The surface this binder covers on its target, a cupin domain-containing protein, is mostly loops, with a few strand residues and a little helix alongside. It mixes leucines and prolines with histidines and charged side chains. The binder is a 75-residue miniprotein that meets this patch with three helices.

Target sequence: MKVVKRRQLEGQENLQPLRILISGKNNEKNDCLAGLAFLYPGQRIPSSGFLLHPTEEFLYVKSGTIRIETHKEWDVAEEGDLILMPPCEPHFNVNISDKQAELLWCRSSA

Starting binder: DLFKEYAALARLAEAYEKQLQKNPDPEVSKKLNAVYDRAGAIYEASPEIREEAVEELSKMTDEELDKFFEKALKQ

In silico complex, binder last:
Amino acid sequence: MKVVKRRQLEGQENLQPLRILISGKNNEKNDCLAGLAFLYPGQRIPSSGFLLHPTEEFLYVKSGTIRIETHKEWDVAEEGDLILMPPCEPHFNVNISDKQAELLWCRSSA
Amino acid sequence: DLFKEYAALARLAEAYEKQLQKNPDPEVSKKLNAVYDRAGAIYEASPEIREEAVEELSKMTDEELDKFFEKALKQ
């Protein structure tokens, strides 16, 4: 069992194009990747271009309102909504709310 | 094969993401962004590549991935 304490993430948020990426897993072959992302109002992640992941990703909007865009479509996820992103699907996120957005994300390790 | 390179780029992105979670590093962050940009260019030229790349990810050996890492992402 591993508990990742929120205060352990505070030092990373100012150095990345993404606000926070964390792993809450045991770092072995059946690992998952999970973490938090914080977006300022109007912030886009990544700042340009598109994210790419080799595995399916689940996103949960803990707070705020997020627009998610792929090359084919876009949709809006509000607080409490869950997003499923297919493997290898280029995408980006924008916080379209007037407050900081917080996302929980999870995917398996490839 | 372009779809094998696309699959390798997706895995390399994950490797850099894991590295950044352990140790924030601006140079690794720049390499990650370059990987995203290269994969984006491939996708724009051949959008159908995603489905082939997903299938290939389950078949690729570590040796095949190393070849693509060395060739495609030398910086």

All the structures and outcomes here are computed predictions, and none has been measured. Each mutant is made from the parent sequence, meaning the best design so far, and compared with it. Target residues are always marked as such, and all others are the binder's.

## Mutant 1: Gly40→Ser

Gly40, in helix 2, has no lasting contact with the target. Basically, Gly40→Ser pushes predicted binding upward. The serine hydrogen-bonds to target His71, and nearby Tyr43 gains a hydrogen bond to target Glu89. A small hydroxyl probably reaches a partner that glycine cannot, without crowding it. Ser40 joins the parent sequence.

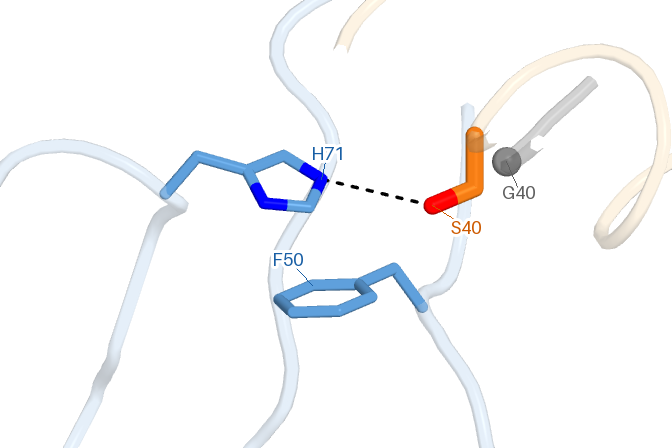
Gly40→Ser near target Phe50 and His71, with the old residue gray, the new one orange and target residues blue. Only one of the repeated predictions is pictured each time, with dashes for its possible hydrogen bonds; only those that persist from model to model count as bonds in the text.

## Mutant 2: Glu14→Tyr

Glu14, in helix 1, lies against target Leu33, Pro54 and Ser109. It also forms a salt bridge with target Arg107 and hydrogen-bonds to target Ser109 and the backbone of target Ala110. Were the binder to take on Glu14→Tyr, the expected result would be a loss of binding. Tyrosine keeps the packing and also leans on target Ala110, but those polar bonds go, as does the one from Lys18 to target Ser109. Packing apparently cannot replace the carboxylate.

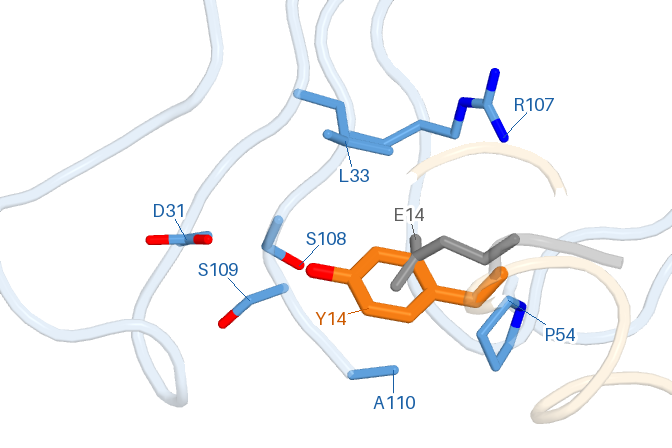
Glu14→Tyr among target Leu33, Pro54, Arg107, Ser109 and Ala110.

## Mutant 3: Arg50→Met

From helix 3, Arg50 hydrogen-bonds to the backbone of target Pro87, rests on target Cys88 and Glu89, and forms a salt bridge with that glutamate. When Arg50→Met is applied, modelled binding weakens sharply. Methionine finds no stable partner, the binder shifts, and Tyr43 loses its hydrogen bond. Leu57 and Phe69 pick up new packing, but it seems a poor exchange for arginine's charge and hydrogen-bond donors.

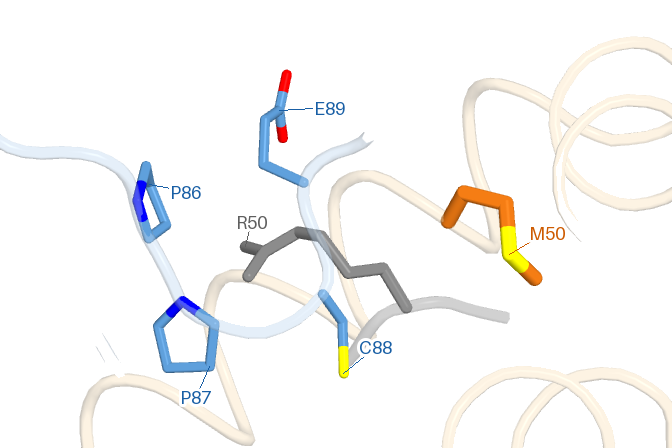
Arg50→Met beside target Pro86, Pro87, Cys88 and Glu89.

## Mutant 4: Gln21→Glu

Gln21, in helix 1, touches target Ile20 and hydrogen-bonds to its backbone. Predicted binding under Gln21→Glu is preserved. Glutamate still touches that isoleucine but drops the hydrogen bond, which suggests the bond contributes little. The parent sequence keeps Gln21.

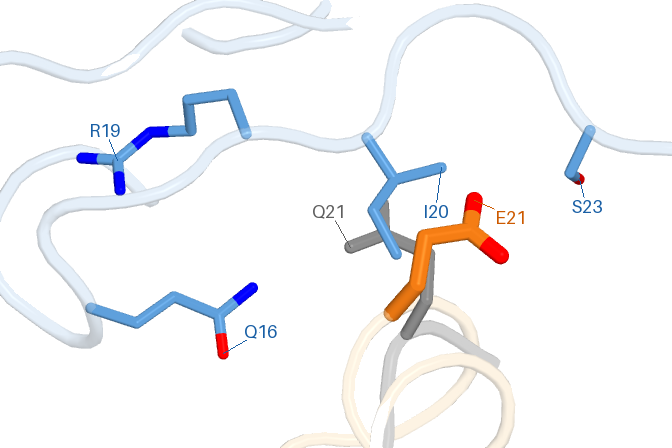
Gln21→Glu with target Gln16, Arg19, Ile20 and Ser23.

## Mutant 5: Gln21→Arg

The same glutamine, bonded to the backbone of target Ile20, now becomes a longer, positive residue. If Gln21→Arg is tested, it is predicted to come out far behind the parent sequence. The binder has no reliable placement, so there are no new contacts to read. Repulsion from nearby target Arg19, or the extra length, could explain why arginine fares so differently from glutamate.

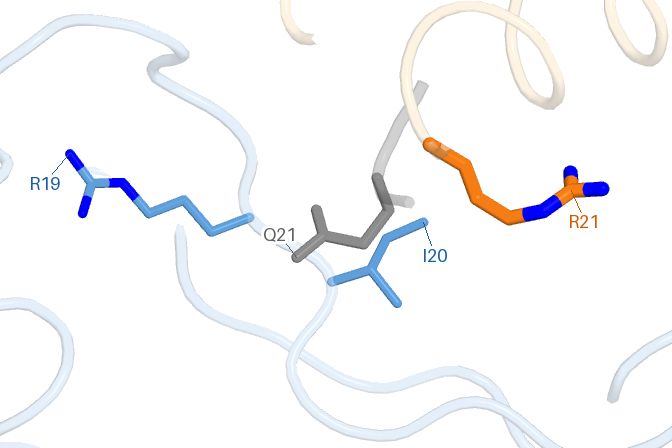
Gln21→Arg, overlaid on the parent's pose, near target Arg19 and Ile20.

## Mutant 6: Glu14→Arg

This edit reverses the charge of the glutamate that pairs with target Arg107 and bonds to target Ser109 and Ala110. Basically, Glu14→Arg pushes computed binding steeply downward. No convincing complex emerges. Tyrosine only removes the negative charge, whereas arginine would put a positive one beside target Arg107, a likely reason for the larger penalty.

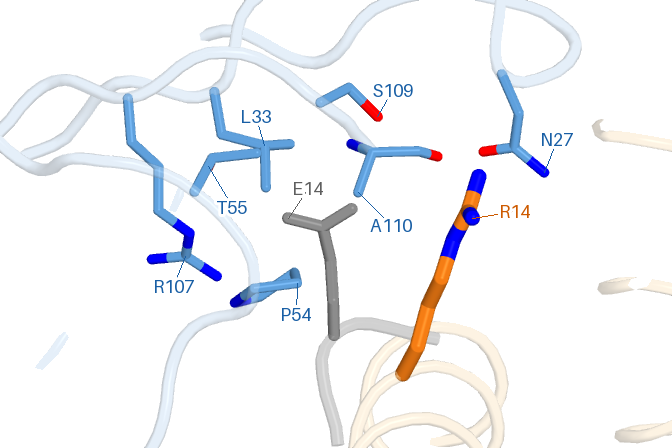
Glu14→Arg, superimposed on the parent's pose, with target Leu33, Pro54, Arg107 and Ser109.

## Mutant 7: Glu44→Gln

Glu44, in helix 2, sits against target His71. Were the binder to take on Glu44→Gln, the predicted result would be an improvement in binding. Glutamine keeps that contact, while Ala39 now meets target Leu52 and Tyr43 reaches target Lys72. The neutral amide may let helix 2 settle more closely, though the contact at position 44 does not itself explain the gain. Gln44 is carried forward.

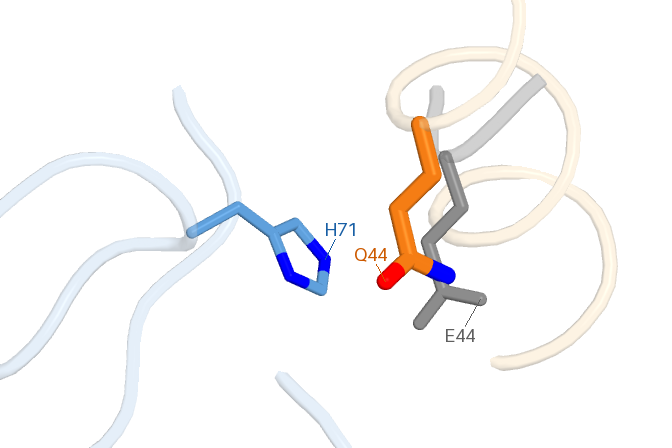
Glu44→Gln next to target His71.

## Mutant 8: Glu17→Asp

Glu17, in helix 1, forms a salt bridge with target Arg107. When Glu17→Asp is applied, the hold on the target is expected to weaken greatly. Aspartate keeps the bridge and even adds one to target Arg19, but Arg11 leaves target Ala110, Ala39 leaves target Leu52 and Tyr43 leaves target Lys72. Perhaps the shorter side chain reaches its partners only at the expense of packing elsewhere.

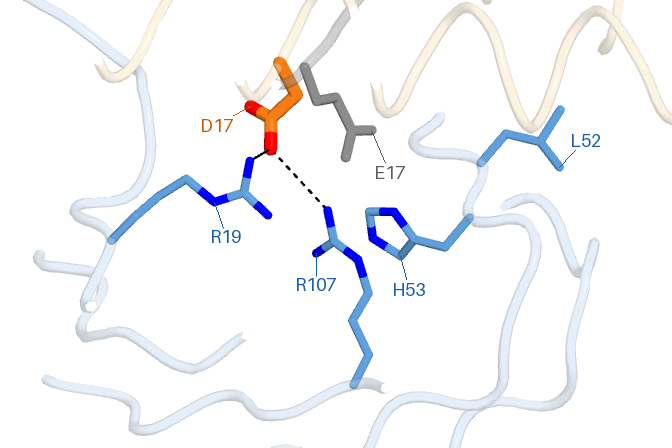
Glu17→Asp with target Arg19, Leu52, His53 and Arg107.

## Mutant 9: Gln21→Asn

In the current parent sequence, Gln21 rests against target Arg19. Modelled binding under Gln21→Asn is about the same. Asparagine touches target Ile20 and bonds to its backbone, Asp62 gains a salt bridge with target Lys29, and Ala39 loses target Leu52. These changes may roughly cancel, and the edit is not kept.

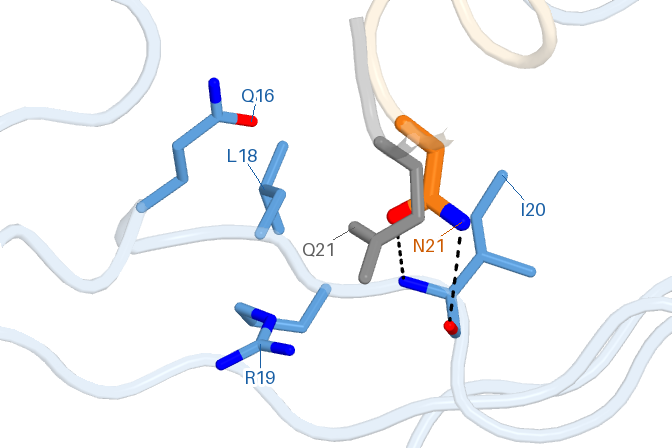
Gln21→Asn near target Gln16, Leu18, Arg19 and Ile20.

## Mutant 10: Arg50→Asp

Here a short acid replaces the arginine that holds the target loop from Pro87 to Glu89. If Arg50→Asp is tested, it is expected to finish far behind the parent sequence. The binder's position becomes uncertain. Aspartate cannot donate the hydrogen bond to the target backbone and probably repels target Glu89.

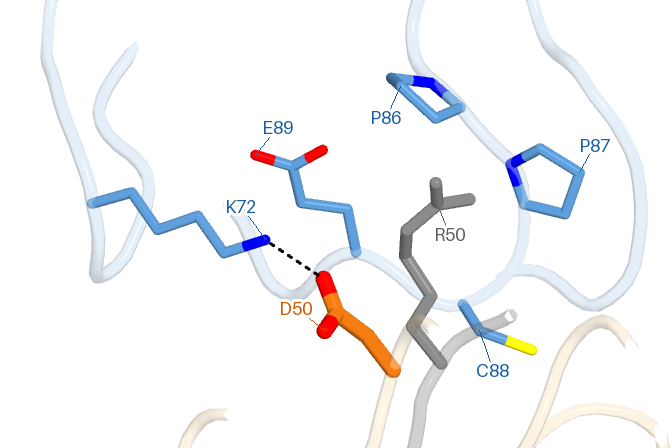
Arg50→Asp with target Lys72, Pro87, Cys88 and Glu89.

## Mutant 11: Ala13→Ser

Ala13, in helix 1, only grazes target Leu52. Basically, Ala13→Ser moves predicted binding neither way. Serine adds a hydrogen bond to that leucine's backbone, but this may only repay the cost of taking the hydroxyl out of water. Ala13 stays.

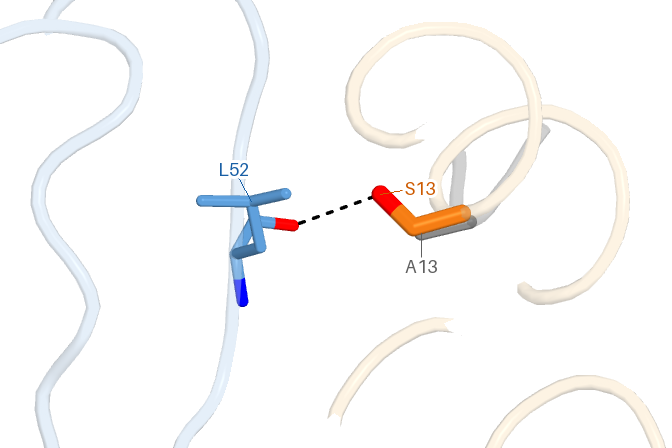
Ala13→Ser beside target Leu52.

## Mutant 12: Ala10→Thr

Ala10, in helix 1, nestles against target Leu52 and Pro54. Were the binder to take on Ala10→Thr, the computed result would be a large loss of binding. No dependable bound arrangement is found. Threonine's branched side chain may be too bulky for this spot, and it also suits a helix less well than alanine.

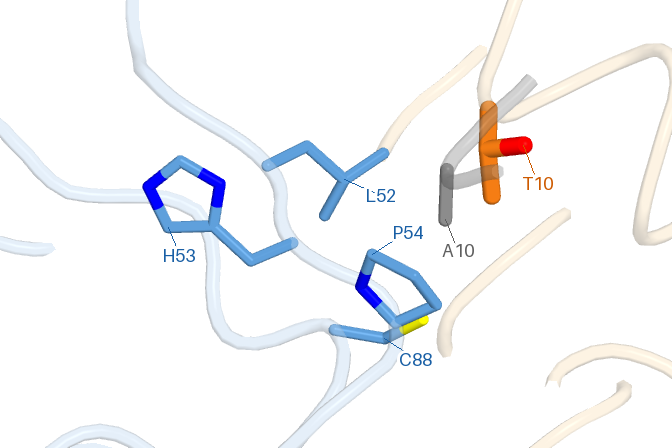
Ala10→Thr among target Leu52, His53, Pro54 and Cys88.

## Mutant 13: Leu57→Val

Leu57, in helix 3, leans on target Pro54. When Leu57→Val is applied, binding is predicted to strengthen. Valine still meets the proline, and the backbone of neighbouring Ser58 gains a hydrogen bond to target Lys29. The smaller side chain plausibly lets this stretch of helix approach more closely. Val57 enters the parent sequence.

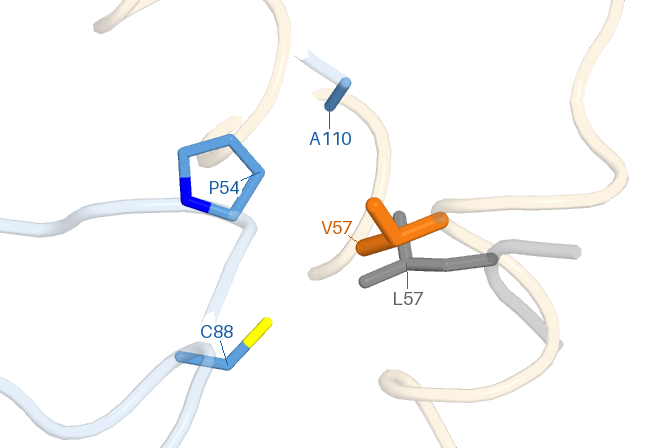
Leu57→Val with target Pro54, Cys88 and Ala110.

## Mutant 14: Arg50→Phe

An aromatic ring now replaces the arginine that engages target Pro87, Cys88 and Glu89. Predicted binding under Arg50→Phe is severely impaired. The binder changes position, and the ring lands on target His71 and Pro90. Tyr36 gains contacts, but Ser40 loses its bond to target His71 and some packing goes too. Together with methionine and aspartate, this suggests the site needs arginine's polar, positive tip more than bulk.

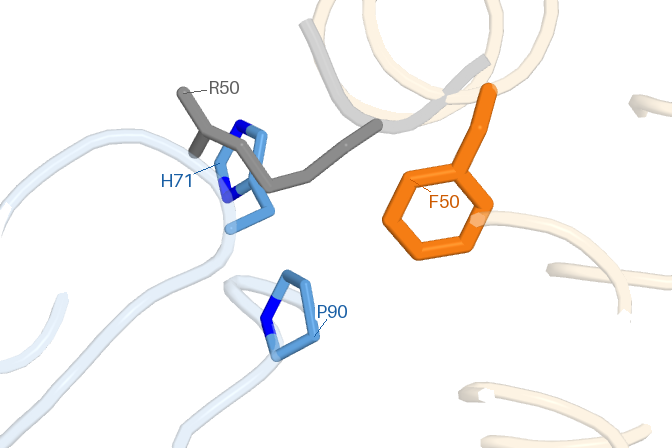
Arg50→Phe near target His71 and Pro90, with the parent binder overlaid on the new pose.

## Mutant 15: Leu20→Phe

Leu20, in helix 1, just brushes target Gln16. If Leu20→Phe is tested, it is predicted to come out level with the parent sequence. The ring makes no consistent target contact, and Ala39 slips off target Leu52. Position 20 is probably too peripheral for the extra surface to help, and leucine remains.

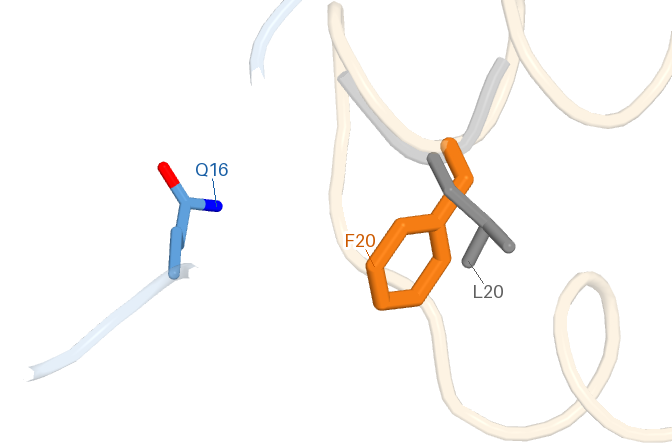
Leu20→Phe near target Gln16.

## Mutant 16: Tyr43→Ile

Tyr43, in helix 2, spreads across target His71, Lys72, Glu89 and Pro90 and hydrogen-bonds to the glutamate. Basically, Tyr43→Ile pushes expected binding a long way down. Isoleucine retains only target His71 and Pro90, and Gln21 and Ala39 lose their contacts as well. Tyrosine's reach and hydroxyl seem important for spanning these target loops.

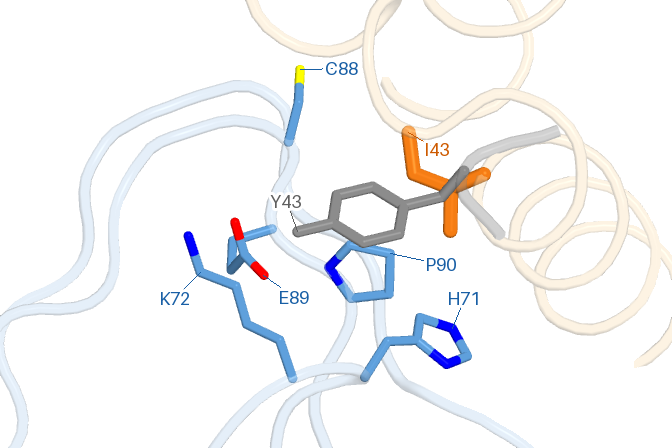
Tyr43→Ile with target His71, Lys72, Glu89 and Pro90.

## Mutant 17: Glu14→Leu

Leucine replaces the glutamate that lies on target Leu33 and Pro54 and bonds to target Arg107, Ser109 and Ala110. Were the binder to take on Glu14→Leu, the modelled result would be weaker binding. Leucine keeps only target Leu33 and Pro54. Lys18 and Ser58 lose their hydrogen bonds, and Gln21 leaves target Arg19. As with tyrosine, the missing polar network is the likely cause.

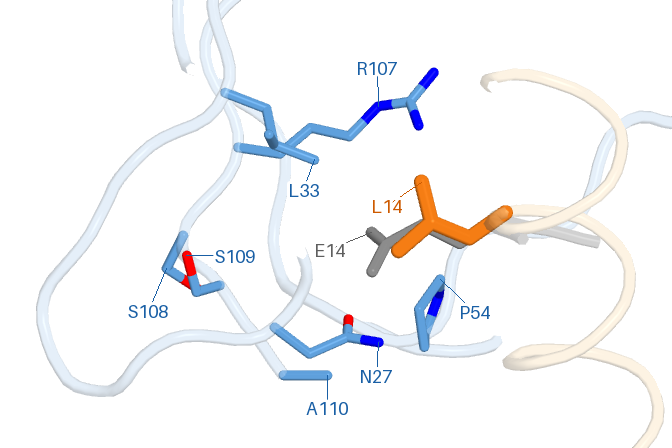
Glu14→Leu among target Leu33, Pro54, Arg107, Ser109 and Ala110.

## Mutant 18: Ala10→Gly

This edit removes the methyl group that meets target Leu52 and Pro54. When Ala10→Gly is applied, predicted binding falls drastically. The binder cannot be placed with any certainty. Glycine probably leaves a gap and loosens the helix. Since threonine also fares badly, alanine looks like a close fit.

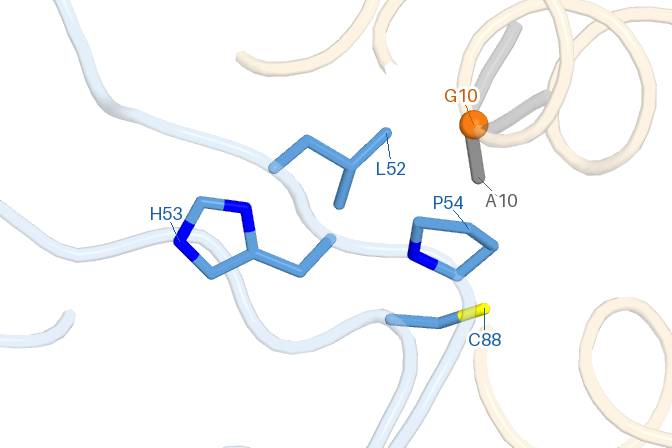
Ala10→Gly beside target Leu52, His53, Pro54 and Cys88.

## The resulting design

The best design overall is mutant 13, which carries Gly40→Ser, Glu44→Gln and Leu57→Val. It is predicted to bind far better than the starting binder, and its interface is modelled with confidence.

Final binder: DLFKEYAALARLAEAYEKQLQKNPDPEVSKKLNAVYDRASAIYQASPEIREEAVEEVSKMTDEELDKFFEKALKQ

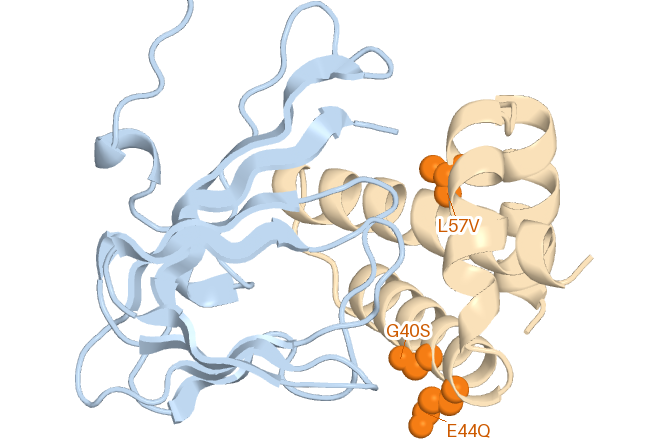
The whole final complex, with the target pale blue, the binder pale orange and the side chains that differ from the start as orange spheres.

On helix 1, the predictions favor alanine at position 10, against target Leu52 and Pro54, and glutamates at 14 and 17, facing target Arg107. On helix 2, they favor tyrosine at 43, with a small hydroxyl at 40 and a neutral amide at 44 beside target His71. On helix 3, they favor arginine at 50 for target Pro87 and Glu89, and compact, hydrophobic valine at 57. Tyr6 and Tyr36 also cover target Leu52, though no mutant tests them.

Positions 13, 20 and 21 accept some changes without predicted gain. The computed results argue against growing or shrinking Ala10, removing or reversing the charge at 14 or 50, shortening Glu17, putting arginine at 21, or trading the ring of Tyr43 for isoleucine. They favor modest edits that leave the main polar contacts and the surrounding packing intact.